# Shaping a nanobody against a MoaD family protein

The target was a MoaD family protein from a Nitrososphaerales archaeon.

Target sequence: MIKTQVRLLGDLREAMGKEKLEIELSSNLSLKELIEDKLLRYEKLEEHLIDPATKKIRTDIIILVNERSIESSIESEIVKDGDIITLAPVVAGG

Starting nanobody (VHH), numbered sequentially along the chain: QVQLVESGGGLVQAEGSLRLSCLVSGDYSNVYAMGWYRQAPGKQREFVARIFRLGATSYADSVRGRFTISKDNSKKTLYLQMGSLQPEDTAVYYCRLMSDDDYWGQGTQVTVSS

The two are predicted to dock like this:
Amino acid sequence: MIKTQVRLLGDLREAMGKEKLEIELSSNLSLKELIEDKLLRYEKLEEHLIDPATKKIRTDIIILVNERSIESSIESEIVKDGDIITLAPVVAGG
Amino acid sequence: QVQLVESGGGLVQAEGSLRLSCLVSGDYSNVYAMGWYRQAPGKQREFVARIFRLGATSYADSVRGRFTISKDNSKKTLYLQMGSLQPEDTAVYYCRLMSDDDYWGQGTQVTVSS
Repeated sequence: MIKTQVRLLGDLREAMGKEKLEIELSSNLSLKELIEDKLLRYEKLEEHLIDPATKKIRTDIIILVNERSIESSIESEIVKDGDIITLAPVVAGG
Repeated sequence: QVQLVESGGGLVQAEGSLRLSCLVSGDYSNVYAMGWYRQAPGKQREFVARIFRLGATSYADSVRGRFTISKDNSKKTLYLQMGSLQPEDTAVYYCRLMSDDDYWGQGTQVTVSS
């Protein structure tokens, strides 16, 4: 059993009405699998994570694992027990 | 009560195409994703593709670029367009509705001959 936390910032926090989700996983999943299996089940979160034009995850969301940027794609980043994953929409300069 | 009925399977030559359909009956308003899984003889059931409420899709690496998942909410039907089929794609294909209570279809056989 792997326990991880997702922190939601900006419009994601506003949409969900909370800033963090506690997530339990039965095995190590990629970050993409965590997003698809655990986050996109919330309709409000899906509405703010998915670009309606491309039907893909928004490219302007910064994803941090333990306060550092991922170095590879979300497909190759593996979520470990105790990881804190932050989803931060970028607010462009104005 | 949710029921899933797959169709469109059959025998096809390698490099051929098939389109699978999954007709959904009942109320699926709490479903967050719909998908296709497959099981070849002697192997574990494996993920093929899934589609979320707002149209985001995900594919297994083995089918990416060859298969396309889609849905038509007005017809309550999930589709899998399978192209460039290979003998390794031979399996029973299952439709799945993903919710708090998972629902599975009975499966439809796809056989790809060389």

All structures and binding outcomes described here came from computation, and none was measured in an experiment.

## 1. Y32D

With the starting design as the reference, Y32D in the binder's CDR1 loop lowered predicted affinity. It exchanged a broad aromatic ring for a short, negatively charged side chain. Neither version could be placed reliably on the target, so no particular contact explained the loss.

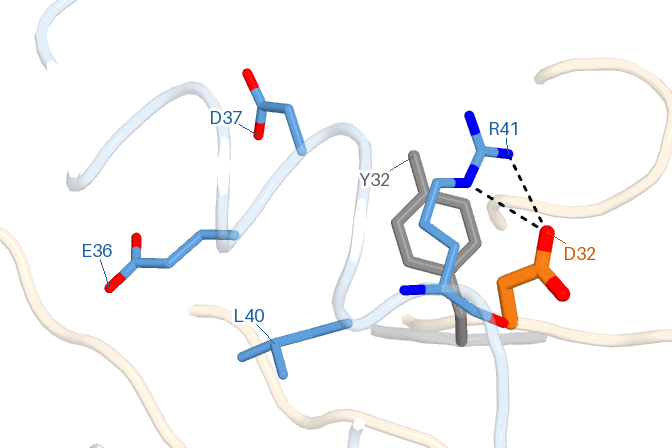
Y32D is shown with target E36, D37, L40 and R41, the old side chain in gray, the new one in orange and the target's residues in blue. In every panel, a dashed line is a polar contact in that particular model; the description keeps to bonds found in a majority of the models.

## 2. S58D

S58D, in the binder's CDR2 loop, scored below the reference. Serine's hydroxyl can donate or accept a hydrogen bond, whereas charged aspartate only accepts and is costlier to remove from water. The binding geometry was too uncertain to show whether either difference mattered.

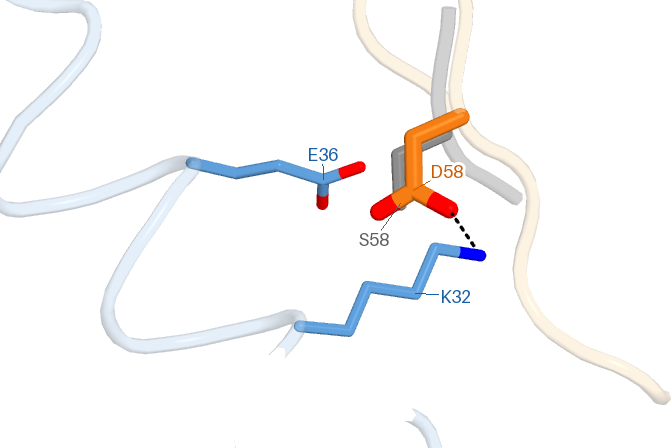
S58D is shown with target K32 and E36.

## 3. F52L/L54Y

The CDR2 pair F52L/L54Y was computed to be unfavorable. In effect, it moved an aromatic ring two positions along the loop while keeping both sites largely hydrophobic. No dependable interface emerged, and the effects of the two mutations could not be separated.

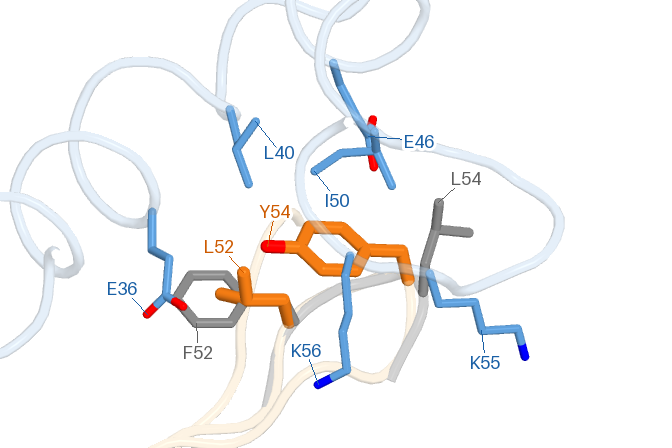
F52L/L54Y is shown with target E36, L40, E46, I50, K55 and K56, the old binder overlaid on the new pose.

## 4. R53E

Predicted affinity fell with R53E in CDR2. This charge reversal also removed arginine's hydrogen-bond donors. A preference for positive charge at this position was one possible reading, although there were no trustworthy contacts to support it.

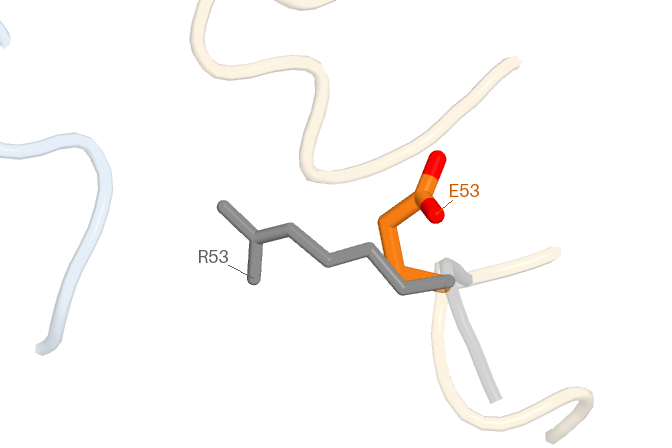
R53E is shown with the old binder overlaid on the new pose and no target residue near enough to draw.

## 5. Y28F/F52R

Y28F/F52R made the nanobody less likely to bind, by the model. The first mutation removed a hydroxyl from CDR1, and the second replaced a hydrophobic ring in CDR2 with a flexible, positive side chain. F52R was the bigger chemical change, but neither mutation was tested alone and the pose remained unsettled.

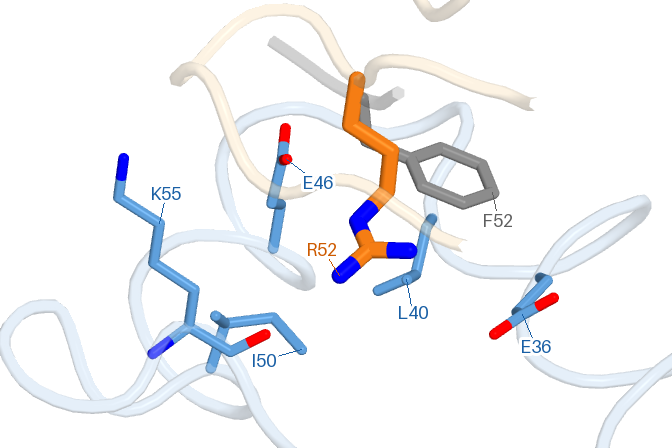
F52R is shown with target E36, L40, E46, I50 and K55.

## 6. Y32Q/F52R

Y32Q/F52R scored below the reference. CDR1 and CDR2 each gave up an aromatic ring for a flexible, polar side chain. Losing flat packing surfaces may have been costly, though the model offered no firm geometry against which to check that idea.

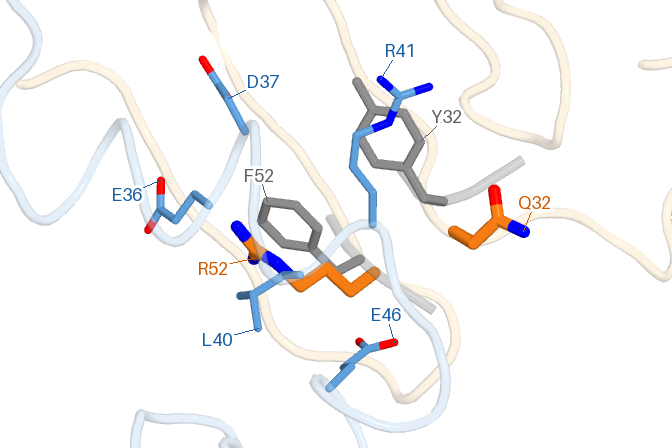
Y32Q/F52R is shown with target E36, D37, L40, R41 and E46.

## 7. L54D

L54D in CDR2 was computed to be unfavorable. Leucine and aspartate branch at the same point, so the main change was from a nonpolar tip to a charged one. The result hinted that hydrophobic character was useful here, without identifying a partner on the target.

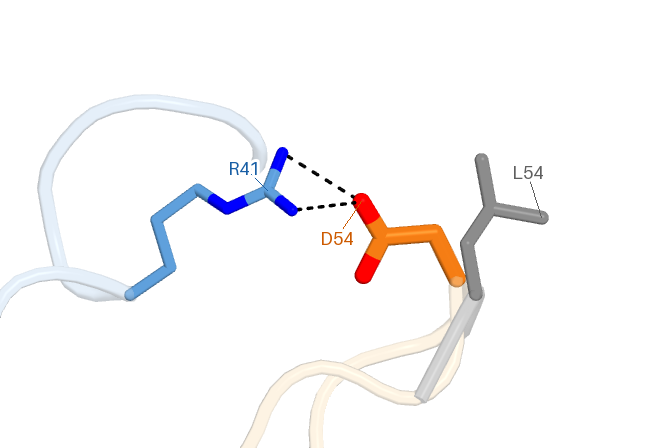
L54D is shown with target R41, the old binder overlaid on the new pose.

## 8. F52M/S58T

With F52M/S58T, both in CDR2, predicted affinity fell. Methionine kept the hydrophobicity of phenylalanine but lacked its rigid ring, while threonine kept serine's hydroxyl and added a methyl group. The binder's placement stayed uncertain, leaving the cost of these mild changes unexplained.

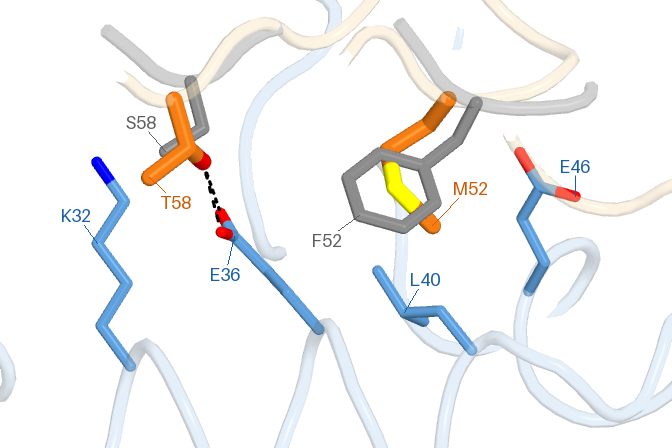
F52M/S58T is shown with target K32, E36, L40 and E46.

## 9. F52L/L54P

The F52L/L54P variant was less likely to bind, by the model. Besides losing a ring, CDR2 acquired a proline, which restricts the backbone and lacks an amide hydrogen. An altered loop shape was plausible, but no reliable complex was available to confirm it.

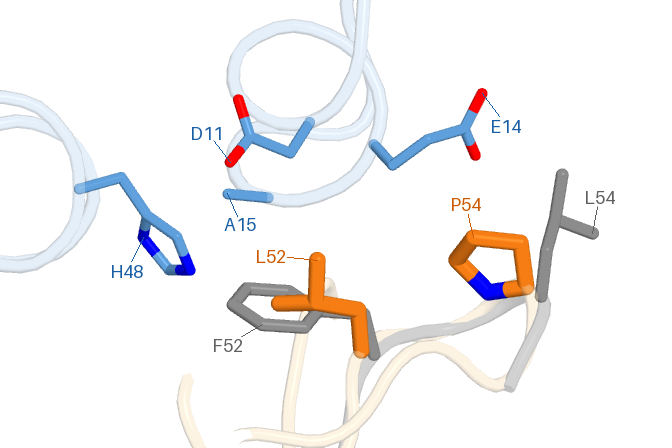
F52L/L54P is shown with target D11, E14, A15 and H48, the old binder overlaid on the new pose.

## 10. F52L/S58D

F52L/S58D scored below the reference. It combined a smaller hydrophobic residue with a new negative charge in CDR2, again without a well-defined interface. Because S58D had been unfavorable alone, this step said little about leucine at binder position 52.

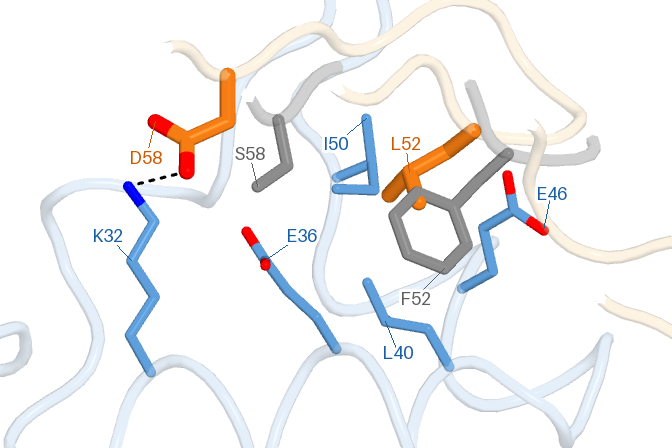
F52L/S58D is shown with target K32, E36, L40, E46 and I50.

## 11. G55L/A56V

G55L/A56V lowered predicted affinity, and the starting design remained the reference. Two very small CDR2 residues became branched and more hydrophobic. This could have crowded or stiffened the loop, but the contacts were too uncertain to tell.

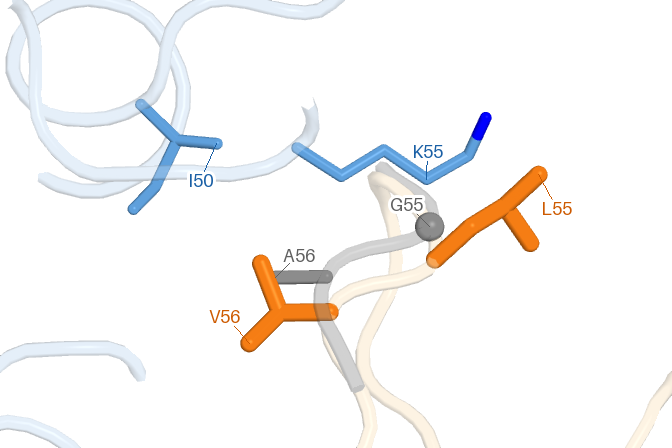
G55L/A56V is shown with target I50 and K55.

## 12. F52W

F52W in CDR2 raised predicted affinity, and this variant became the reference. Whereas the phenylalanine version had never been placed with confidence, binder W52 rested against target E36 and L40 and formed a hydrogen bond to the backbone of E36.

Tryptophan offers a larger aromatic face than phenylalanine, along with a ring NH that can donate a hydrogen bond. That combination probably suited a patch made of leucine, the nonpolar stem of glutamate and an accessible backbone. The leucine, methionine and arginine tried here earlier all lacked a ring, although each had been accompanied by another mutation.

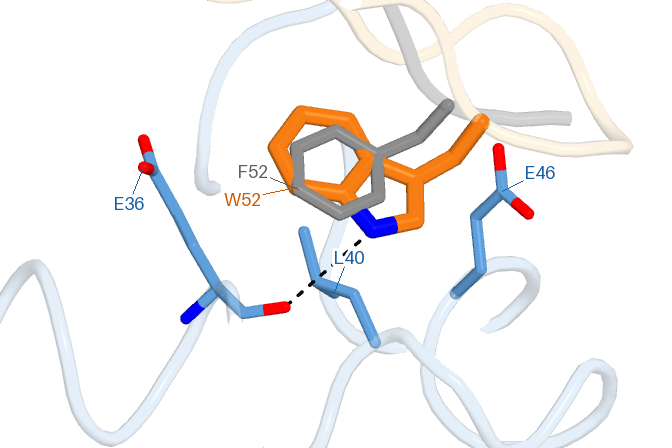
F52W is shown with target E36, L40 and E46.

## 13. T57L/S58D

T57L/S58D, in CDR2, scored far below the new reference. Beforehand, binder T57 had shared a backbone-to-backbone hydrogen bond with target K55, and binder S58 had hydrogen-bonded to target E36. Afterward, the model could no longer place the nanobody reliably.

Aspartate would have put a negative charge where a hydroxyl had met a glutamate, plausibly turning attraction into repulsion. That reading agreed with steps 2 and 10. Leucine could in principle have kept the backbone bond, but its share of the loss was not isolated.

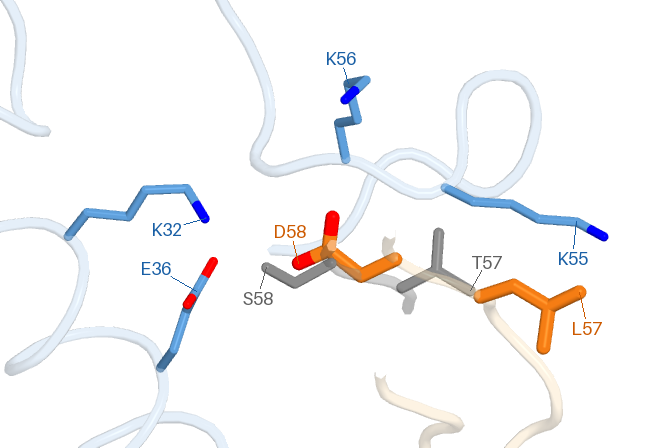
T57L/S58D is shown with target K32, E36, K55 and K56.

## 14. L54R/T57A

The CDR2 mutations L54R/T57A were computed to be unfavorable and were not kept. In the reference, binder L54 lay against target E43, E46 and E47, with its backbone hydrogen-bonded to E46, while binder T57 made its backbone bond to target K55. The variant had no dependable pose.

Arginine might seem a natural match for those glutamates. However, exposed charge pairs often gain little over contact with water, and leucine may have fitted their nonpolar stems better. Alternatively, alanine may have supported the local backbone less well than threonine.

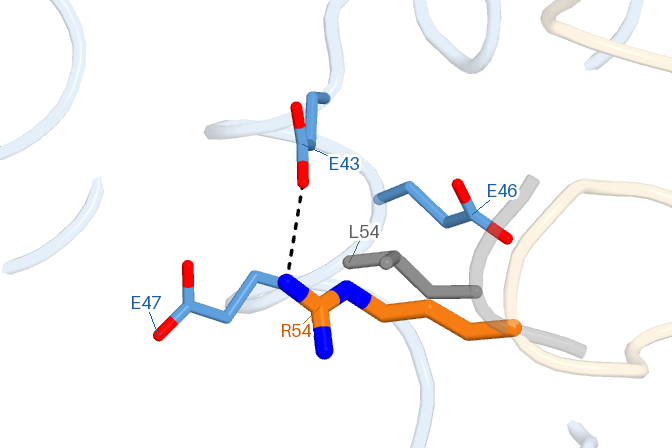
L54R is shown with target E43, E46 and E47.

## 15. Y32W/G55D

Y32W/G55D made the nanobody more likely to bind, by the model, and both mutations joined F52W in the reference. In CDR1, Y32 had both hydrogen-bonded to and leaned against target R41, and W32 kept only the packing. In CDR2, D55 preserved the bond that the glycine backbone had made to target E46 and added contact with target K55.

Nearby, binder R53 gained a hydrogen bond to the backbone of target R41 and contact with target E43. A broader ring may have suited the target's arginine, and aspartate may have complemented its lysine, although no salt bridge appeared there. Neither mutation could be credited alone.

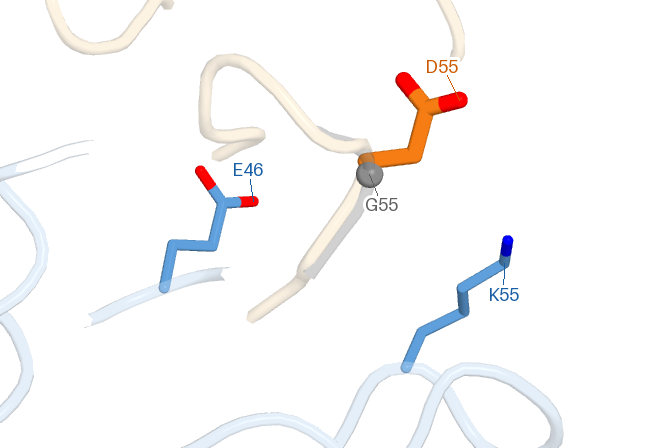
G55D is shown with target E46 and K55.

## 16. A56Y

Predicted affinity rose sharply with A56Y in CDR2, and it was kept. Alanine had touched target E46 and I50, with its backbone hydrogen-bonded to E46. Tyrosine instead reached across target E36, L40, I50, K56 and I57 and hydrogen-bonded to E36. Its ring probably filled a largely hydrophobic space while its hydroxyl found a polar partner. The valine tried alongside G55L in step 11 had offered neither that reach nor a hydroxyl.

The neighboring contacts shifted too. Binder R53 gained packing and a salt bridge with target E46. Meanwhile, binder L54 lost contact with target E43, and binder D55 and T57 lost their backbone bonds to target E46 and K55, respectively. The gains apparently outweighed these losses.

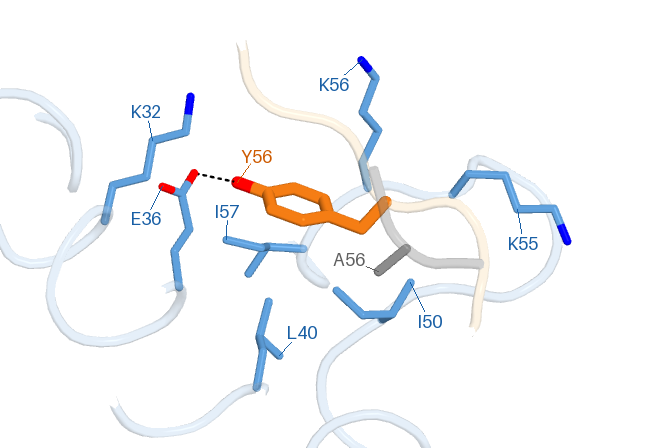
A56Y is shown with target K32, E36, L40, I50, K55, K56 and I57.

## What this target wanted from a binder

The best design carried Y32W/F52W/G55D/A56Y. It scored far above the start and had a confidently predicted interface.

Final sequence: QVQLVESGGGLVQAEGSLRLSCLVSGDYSNVWAMGWYRQAPGKQREFVARIWRLDYTSYADSVRGRFTISKDNSKKTLYLQMGSLQPEDTAVYYCRLMSDDDYWGQGTQVTVSS

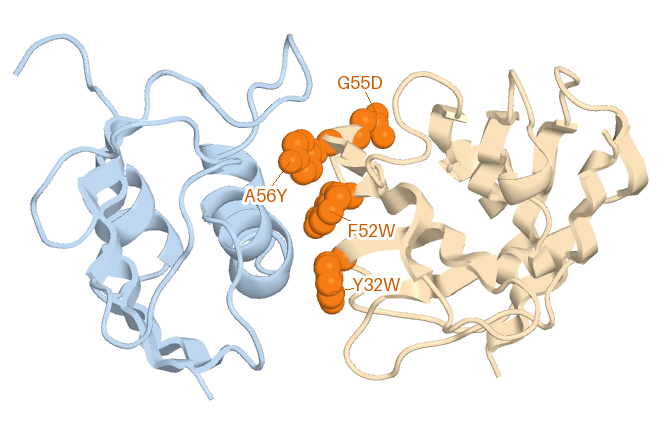
The final complex is shown with the target in pale blue, the binder in pale orange and the side chains that differ from the start as orange spheres.

The predictions favored an interface carried mainly by CDR2, with the clearest evidence for two large aromatics. Binder Y56 covered the target's L40, I50 and I57 patch and bonded to E36. Binder W52 lay against target E36 and L40, although its earlier hydrogen bond was absent from the final interface.

Around them, the predictions favored keeping positive R53 to pair with target E46, nonpolar L54 against target E46 and E47, and the small hydroxyl of S58 for target E36. Binder W32, resting on target R41, was favored only as tested together with D55, which was not among the final contacts. Two binder positions went untested: R50 formed a salt bridge with target D37, and framework R64 sat near the like charge of target K32.

The changes to avoid, by the model, were acidic residues at binder positions 32, 53, 54 and 58, each unfavorable alone in the starting design. Every pair that removed the ring at binder position 52 or replaced binder T57 also lowered predicted affinity.